# Fitting a nanobody to FliW

A phenylalanine sits on a short helix of the flagellar assembly factor FliW from Paenibacillaceae, an oily ring beside loops rich in acidic residues. This is the site our nanobody faces. Nobody has measured binding here: every structure and outcome comes from computer prediction.

The target: MWIETAVLGRIEIAPEQVYLFPKGLPGFEEELRFAILPVEDTGFCYLQSLANAELAFVLINPFSIVPEYEFRLSEEDQLELGIEDQVIVYSIVTLREPFKRSTLNLLAPIVLSPATGSGRQVVLHHNDYGARHPLAAAGEGA

The starting nanobody: EVQLVESGGGVVQPGGSLRLSCVASRITFKLQIAAWYRQTPGNQRDWLATIPYNGEAYYADSVKGRFTVSRDNAKNTVYLQMNSLRPEDTALYYCRDNLRGYWGQGTLVTVSS

Backbone model:
Amino acid sequence: MWIETAVLGRIEIAPEQVYLFPKGLPGFEEELRFAILPVEDTGFCYLQSLANAELAFVLINPFSIVPEYEFRLSEEDQLELGIEDQVIVYSIVTLREPFKRSTLNLLAPIVLSPATGSGRQVVLHHNDYGARHPLAAAGEGA
Amino acid sequence: EVQLVESGGGVVQPGGSLRLSCVASRITFKLQIAAWYRQTPGNQRDWLATIPYNGEAYYADSVKGRFTVSRDNAKNTVYLQMNSLRPEDTALYYCRDNLRGYWGQGTLVTVSS
Repeated sequence: MWIETAVLGRIEIAPEQVYLFPKGLPGFEEELRFAILPVEDTGFCYLQSLANAELAFVLINPFSIVPEYEFRLSEEDQLELGIEDQVIVYSIVTLREPFKRSTLNLLAPIVLSPATGSGRQVVLHHNDYGARHPLAAAGEGA
Repeated sequence: EVQLVESGGGVVQPGGSLRLSCVASRITFKLQIAAWYRQTPGNQRDWLATIPYNGEAYYADSVKGRFTVSRDNAKNTVYLQMNSLRPEDTALYYCRDNLRGYWGQGTLVTVSS
């Protein structure tokens, strides 16, 4: 299928790249369908609205930054996602200038269920994770 | 109620190898974000490795290069291959589902000459 994107223009995607977000995202509750678009050789992908070509979020695999990242999904979230099968976890990235000031949202990950084609942004409870975790947490702790 | 069951622990000499397994007690419970931890008496559990369902594995610096985590999703099983074992690797080893927060009961690994 074909979709319109502000960044990549008109592109063809596979139907399996499309996820339904029944409640949208916080602040974007009217946006119900998004596509996952990998950015080759970067470790990032886009979460691209199907309805709004100007609306996309940058995602990263949070385990590449915080390998011990863990949480406890509520029973409600487990049921709504149908997590009897595989899930995929992403964090939304806020890009900054310079790039080393960029952050990822570990407090509210995006959780996808490929088996049901659904997704949800989940706010975590009882954790020390922040919404603006530094993306460039390399060996320069300063 | 779902229980995670570790197995494969035992006694080995320094430099030896062991392979641990982790499986859920119910066939319909799919391990999602599988992780391994270890604990010595009187200490907190230390994180060792994480493997997401279809993702790349990640390791603590203390075991990187010696331990390998893998999974067989068809068998709903996660493995920890431990090579070049040292006396300081002696511990109770736990499996955990880091998406839902379920722990196993642990399997003992003893490394001694």

Numbering runs sequentially along each chain, without an antibody scheme. That ring is FliW's Phe63, initially covered by the nanobody's Ile33, Thr50 and Tyr58. All three binding loops, CDR1 to CDR3, touch the target. Each round swaps residues in the incumbent, the best nanobody so far, and is judged against it.

1. What happens to binding with leucine in place of Gln32, phenylalanine in place of Tyr53 and aspartate in place of Asn98? It is predicted to fall sharply, and no reliable pose emerges. Leucine cannot copy Gln32's hydrogen bonds to the backbone of FliW's Asp85 and Val87, and aspartate would bring negative charge beside FliW's Glu70. Either could hurt.

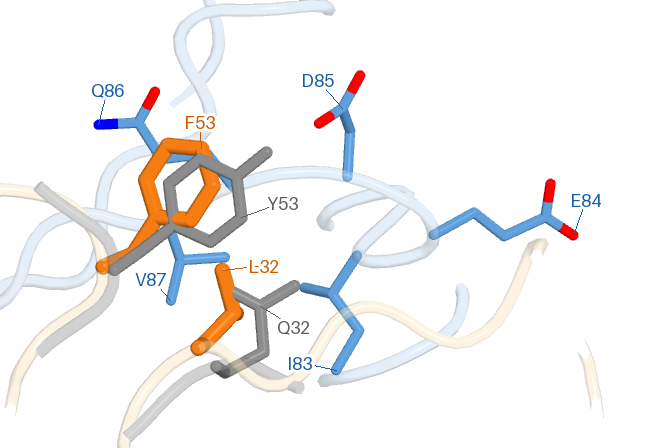
Leucine in place of Gln32 and phenylalanine in place of Tyr53, overlaid on the earlier pose near FliW's Asp85 to Val87, with old side chains gray, new ones orange and target residues blue. These views use one predicted model apiece and draw its polar contacts as dashes; the text goes by what most predictions agree on, which may be fewer bonds.

2. Can valine in place of Tyr58 and leucine in place of Asn98 be regarded as beneficial? No, they are predicted to be very detrimental. In CDR2, Tyr58 hydrogen-bonds to FliW's Asn61 and lies against its Phe63, Ser64 and Pro67. Valine probably cannot span that surface, though the swaps are not tested apart.

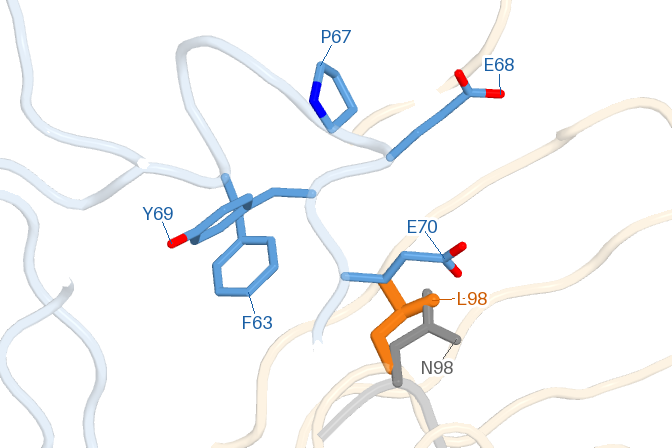
Leucine in place of Asn98, near FliW's Phe63 and Glu70.

3. Does the nanobody retain less affinity with aspartate in place of Tyr53, histidine in place of Tyr58 and serine in place of Asn98? Yes, far less is predicted. Three contacting side chains shrink at once, and aspartate adds an acid near FliW's acidic loop, which may explain why no convincing complex forms.

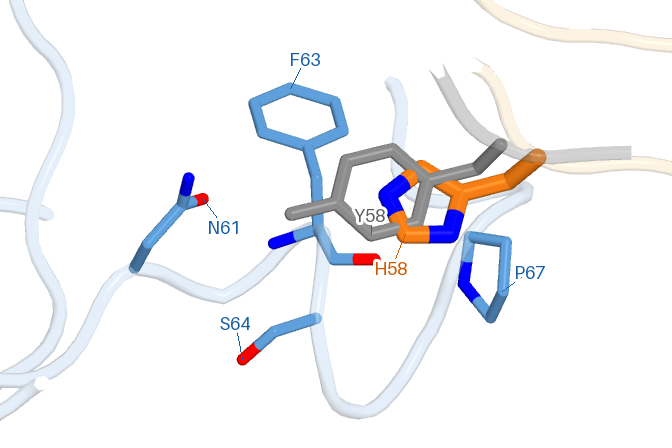
Histidine in place of Tyr58, near FliW's Asn61, Phe63 and Pro67.

4. Would isoleucine in place of Thr28 and glutamine in place of Arg96 make binding worse or better? Much worse, the model predicts. Thr28 only grazes FliW's Glu84, whereas Arg96 in CDR3 forms a salt bridge with FliW's Glu70. Losing that charge pair seems the likelier cause.

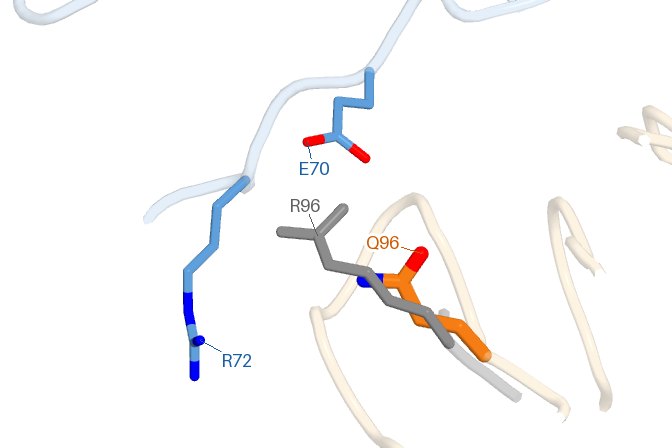
Glutamine in place of Arg96, near FliW's Glu70 and Arg72.

5. Up, down or flat: binding with arginine in place of Lys30 and glutamate in place of Arg100? Far down, by prediction. The first swap keeps its charge at the interface's edge. The second reverses a charge resting against FliW's Gln78, and the acidic surface may repel it.

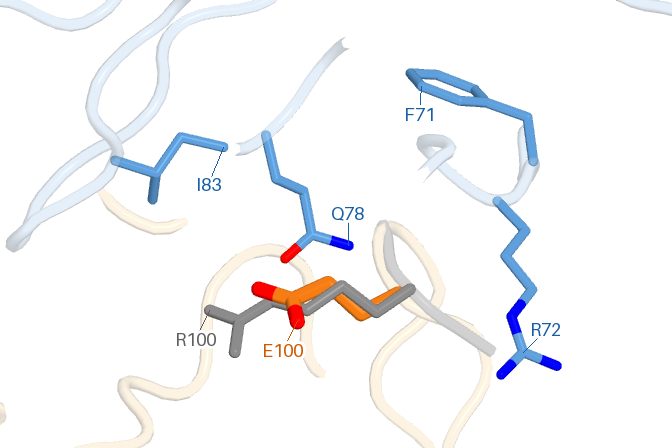
Glutamate in place of Arg100, near FliW's Arg72 and Gln78.

6. What happens to binding with alanine in place of Thr28, valine in place of Pro52 and leucine in place of Asn98? It is predicted to rise, and this becomes the incumbent. Val52 and Leu98 both settle against FliW's Phe63, plausibly burying it better, while Ala28 makes no lasting contact. The nanobody's Tyr37 gains a hydrogen bond to FliW's Glu70, though Gln32 loses its bonds to the target backbone. Leu98 also appears in round 2, so its companions evidently matter.

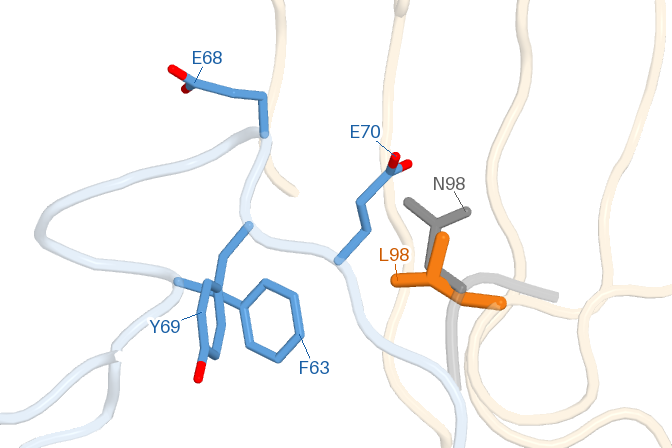
Leucine in place of Asn98, beside FliW's Phe63, Glu68 and Glu70.

7. Can isoleucine in place of Leu99 and serine in place of Gly101 be counted as helpful? No, predicted binding weakens. Leu99 touches FliW's Phe71, Leu73 and Val87, but isoleucine, branching nearer the backbone, keeps only the Phe71 packing and a backbone bond to Leu73. That loss may outweigh gains such as Ser101's contact with FliW's Arg72.

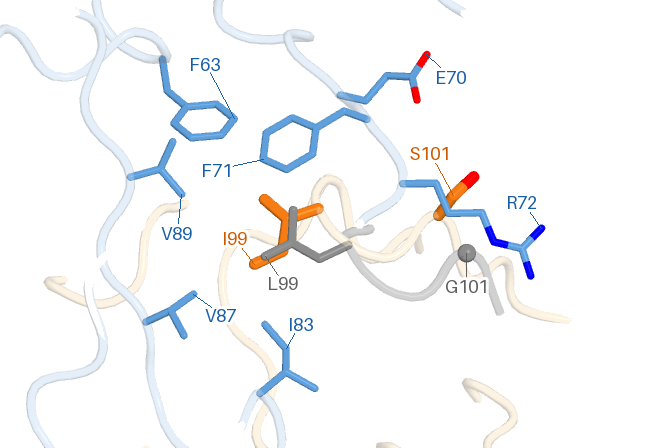
Isoleucine in place of Leu99 and serine in place of Gly101, near FliW's Phe71, Arg72 and Val87.

8. Is less affinity left with isoleucine in place of Tyr53 and serine in place of Gly101? Yes, far less is expected. The incumbent's Tyr53 hydrogen-bonds to FliW's Asp85 and leans on it and Gln86. Isoleucine has neither the hydroxyl nor the reach, a possible cause, though serine may contribute.

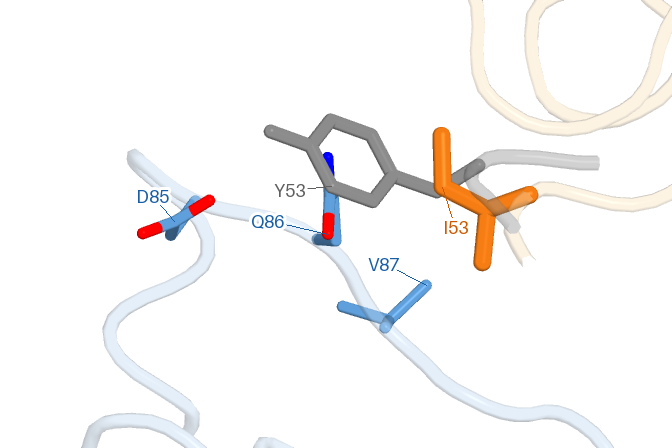
Isoleucine in place of Tyr53, near FliW's Asp85 and Gln86.

9. Would tyrosine in place of Lys30 and leucine in place of Tyr59 make a worse binder or a better one? A much worse one, as modelled. Lys30 now rests on FliW's Asp85, where its positive charge probably suits the acid. Tyr59 only brushes FliW's Pro67, so contacts say little about its role.

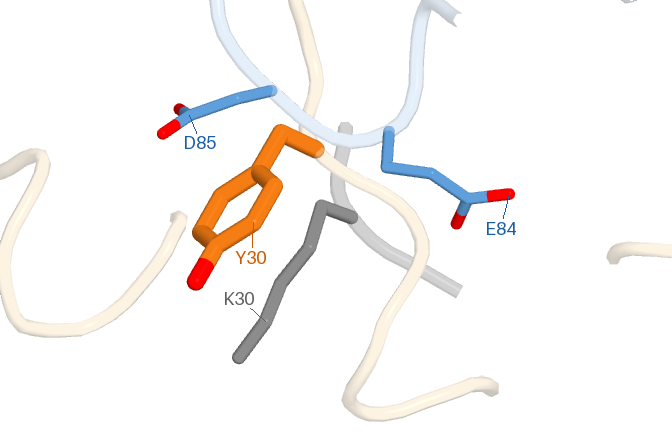
Tyrosine in place of Lys30, near FliW's Glu84 and Asp85.

10. Up, down or flat: binding with tyrosine in place of Leu31, leucine in place of Gln32 and arginine in place of Tyr53? Steeply down, the model says. All three original residues face the loop around FliW's Asp85. The replacements may fit it poorly, but without a trustworthy pose none can be singled out.

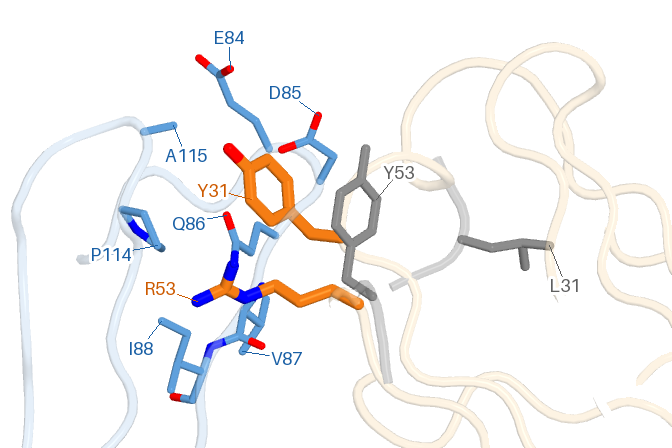
Arginine in place of Tyr53 and tyrosine in place of Leu31, overlaid on the earlier pose near FliW's Asp85 and Gln86.

11. What becomes of binding with aspartate in place of Glu56, phenylalanine in place of Leu99 and leucine in place of Gly101? It is predicted to plunge. Glu56 hardly reaches FliW's Asn61. The other swaps add bulk where CDR3 runs along FliW's Phe71 to Leu73, so crowding is a reasonable guess.

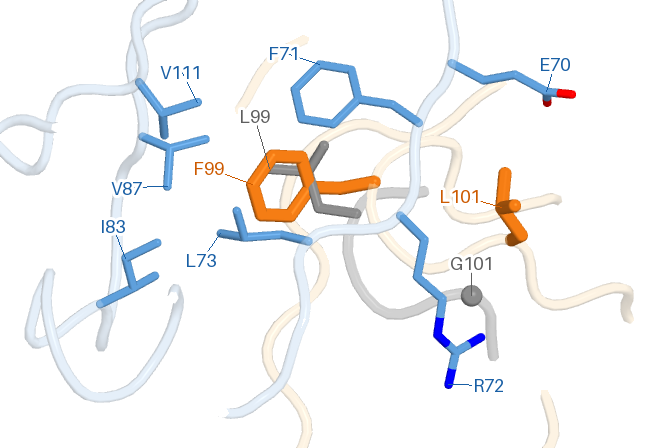
Phenylalanine in place of Leu99 and leucine in place of Gly101, near FliW's Phe71 to Leu73.

12. Can asparagine in place of Glu56, isoleucine in place of Leu99 and phenylalanine in place of Arg100 be called beneficial? No, computed binding suffers badly. Isoleucine may repeat the poorer packing of round 7, while phenylalanine puts a rigid, oily ring where arginine meets FliW's polar Gln78.

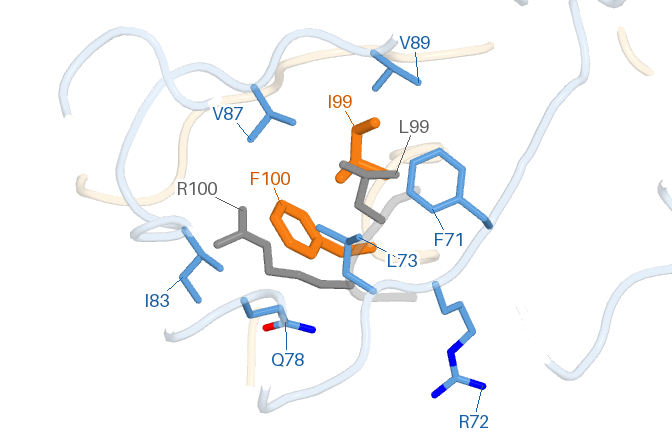
Isoleucine in place of Leu99 and phenylalanine in place of Arg100, near FliW's Phe71, Leu73 and Gln78.

13. Does the nanobody retain less affinity with leucine in place of Phe29, serine in place of Gln32 and glycine in place of Arg100? No, it is predicted to hold more, and becomes the incumbent. Leu29 reaches FliW's Ile83, where phenylalanine had no steady contact. Ser32 hydrogen-bonds to the backbone of FliW's Val87, and Gly100 trades contact with FliW's Gln78 for a backbone bond to its Arg72. The pose shifts, taking the nanobody's Tyr37 from FliW's Glu70 to Glu68. Smaller side chains may allow this reseating, but the credit is shared.

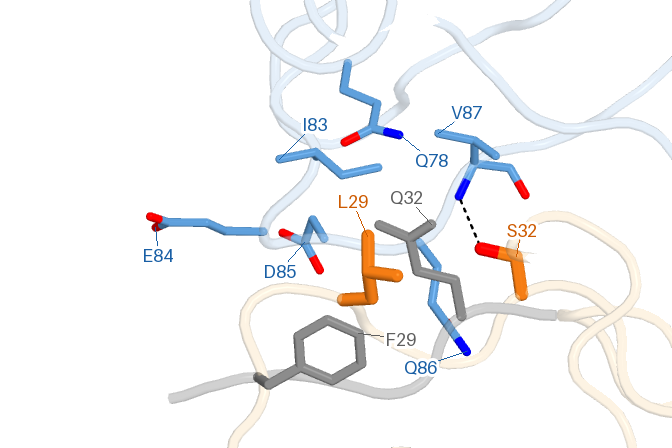
Serine in place of Gln32 and leucine in place of Phe29, near FliW's Ile83, Gln86 and Val87.

14. Would valine in place of Leu29, phenylalanine in place of Tyr53 and lysine in place of Tyr58 make binding worse or better? Far worse, by prediction. Valine may fall short of FliW's Ile83, and lysine lacks the flat ring that covers FliW's Phe63 and Pro67. Tyr53, now against FliW's Ile88, also loses its hydroxyl.

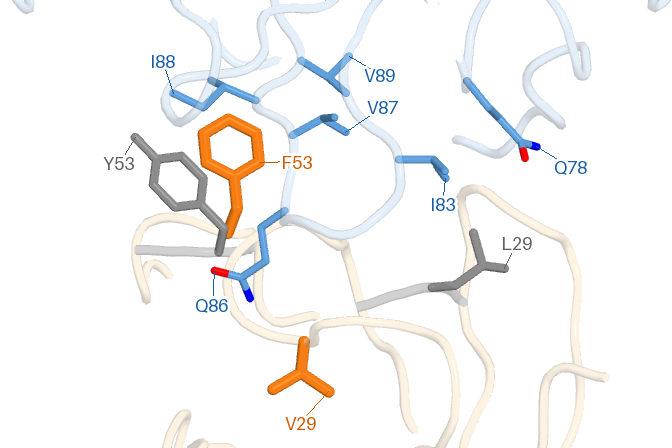
Phenylalanine in place of Tyr53 and valine in place of Leu29, overlaid on the earlier pose near FliW's Ile83 and Ile88.

15. Up, down or flat: binding with phenylalanine in place of Leu29, arginine in place of Glu56 and aspartate in place of Arg96? Sharply down, as computed. Aspartate would turn the salt bridge with FliW's Glu70 into repulsion. Leu29's packing on FliW's Ile83 and Glu56's hydrogen bond to its Asn61 may also be lost.

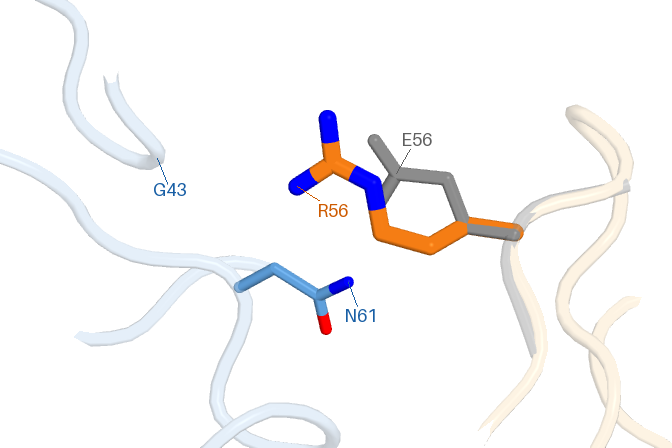
Arginine in place of Glu56, overlaid on the earlier pose near FliW's Gly43 and Asn61.

16. What happens to binding with lysine in place of Arg96 and serine in place of Gly101? It is expected to rise, and both swaps are kept. Lysine preserves the salt bridge with FliW's Glu70, and serine adds a hydrogen bond to that acid where glycine had no stable contact. Serine also features in the losses of rounds 7 and 8, so any benefit may depend on its partners or the shifted pose.

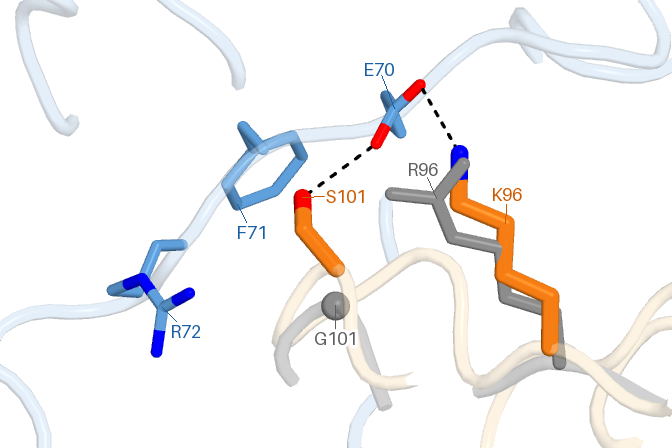
Lysine in place of Arg96 and serine in place of Gly101, near FliW's Glu70 and Arg72.

17. Can phenylalanine in place of Val52 and serine in place of Leu99 be regarded as beneficial? No, they are predicted to do serious harm. Val52 already touches FliW's Phe63, so a ring may overfill the space. Small, polar serine probably cannot replace Leu99 against FliW's Phe71 and Val89.

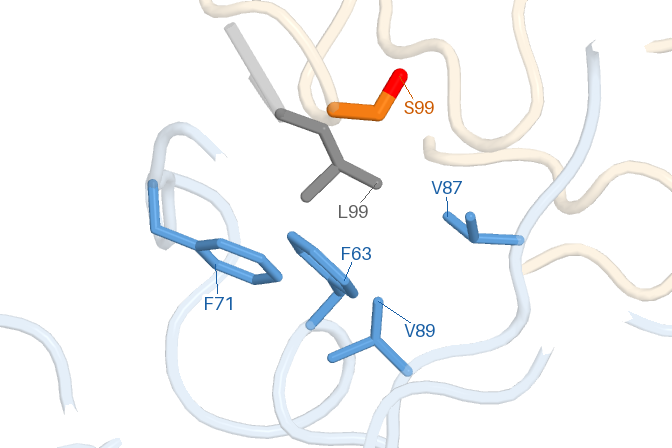
Serine in place of Leu99, near FliW's Phe71 and Val89.

18. Is less affinity retained with phenylalanine in place of Tyr53, asparagine in place of Glu56 and arginine in place of Lys96? Yes, far less in the model. Tyr53 rests on FliW's Ile88, Glu56 skims its Asn61, and Lys96 pairs with its Glu70, as arginine does in earlier designs. These contacts do not explain so large a loss from such mild swaps.

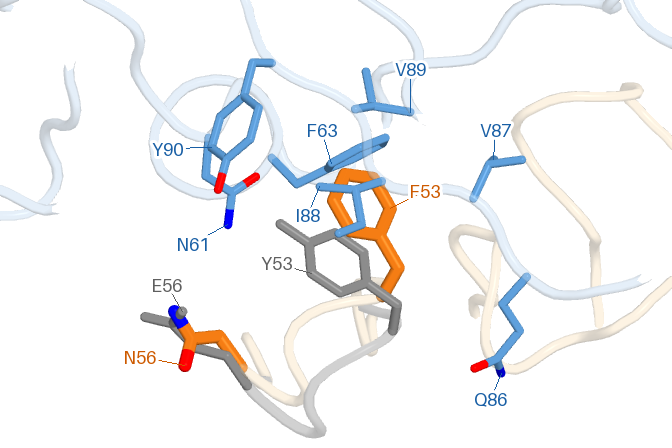
Phenylalanine in place of Tyr53 and asparagine in place of Glu56, overlaid on the earlier pose near FliW's Asn61 and Ile88.

The best design carries the swaps of rounds 6, 13 and 16. Its interface is confidently modelled, and it is predicted to bind far better than the starting nanobody.

Its sequence: EVQLVESGGGVVQPGGSLRLSCVASRIALKLSIAAWYRQTPGNQRDWLATIVYNGEAYYADSVKGRFTVSRDNAKNTVYLQMNSLRPEDTALYYCKDLLGSYWGQGTLVTVSS

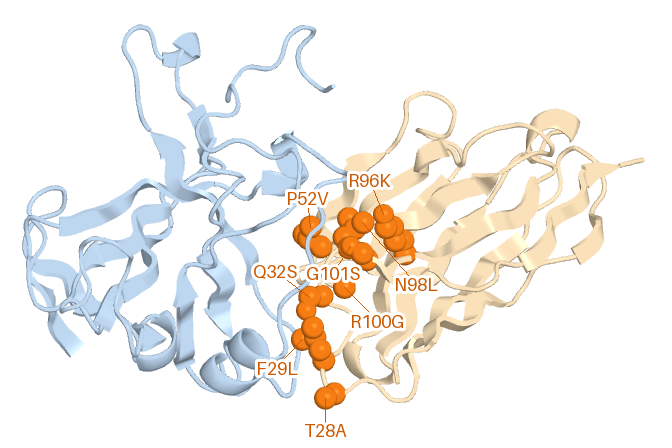
The final complex, with FliW pale blue, the nanobody pale orange and side chains that differ from the start as orange spheres.

So what does FliW want? The predictions favor hydrophobic cover for its Phe63, supplied by the nanobody's Ile33, Val52, Tyr58 and Leu98, with framework Trp47 and Tyr37 meeting the target's nearby Pro67 and Glu68. They favor the nanobody's Leu99 against FliW's Phe71, and a positive charge at position 96 for FliW's Glu70, joined in the final pose by Ser101. Along FliW's stretch from Ile83 to Ile88, they favor the nanobody's oily Leu29, positive Lys30, small polar Ser32 and aromatic Tyr53.

They disfavor variants that replace Tyr53, Tyr58 or Leu99, remove the positive charge at 96, or add acids or aromatic rings to CDR3. Every round combines swaps, so these preferences are inferred from groups, and none is established for a single residue.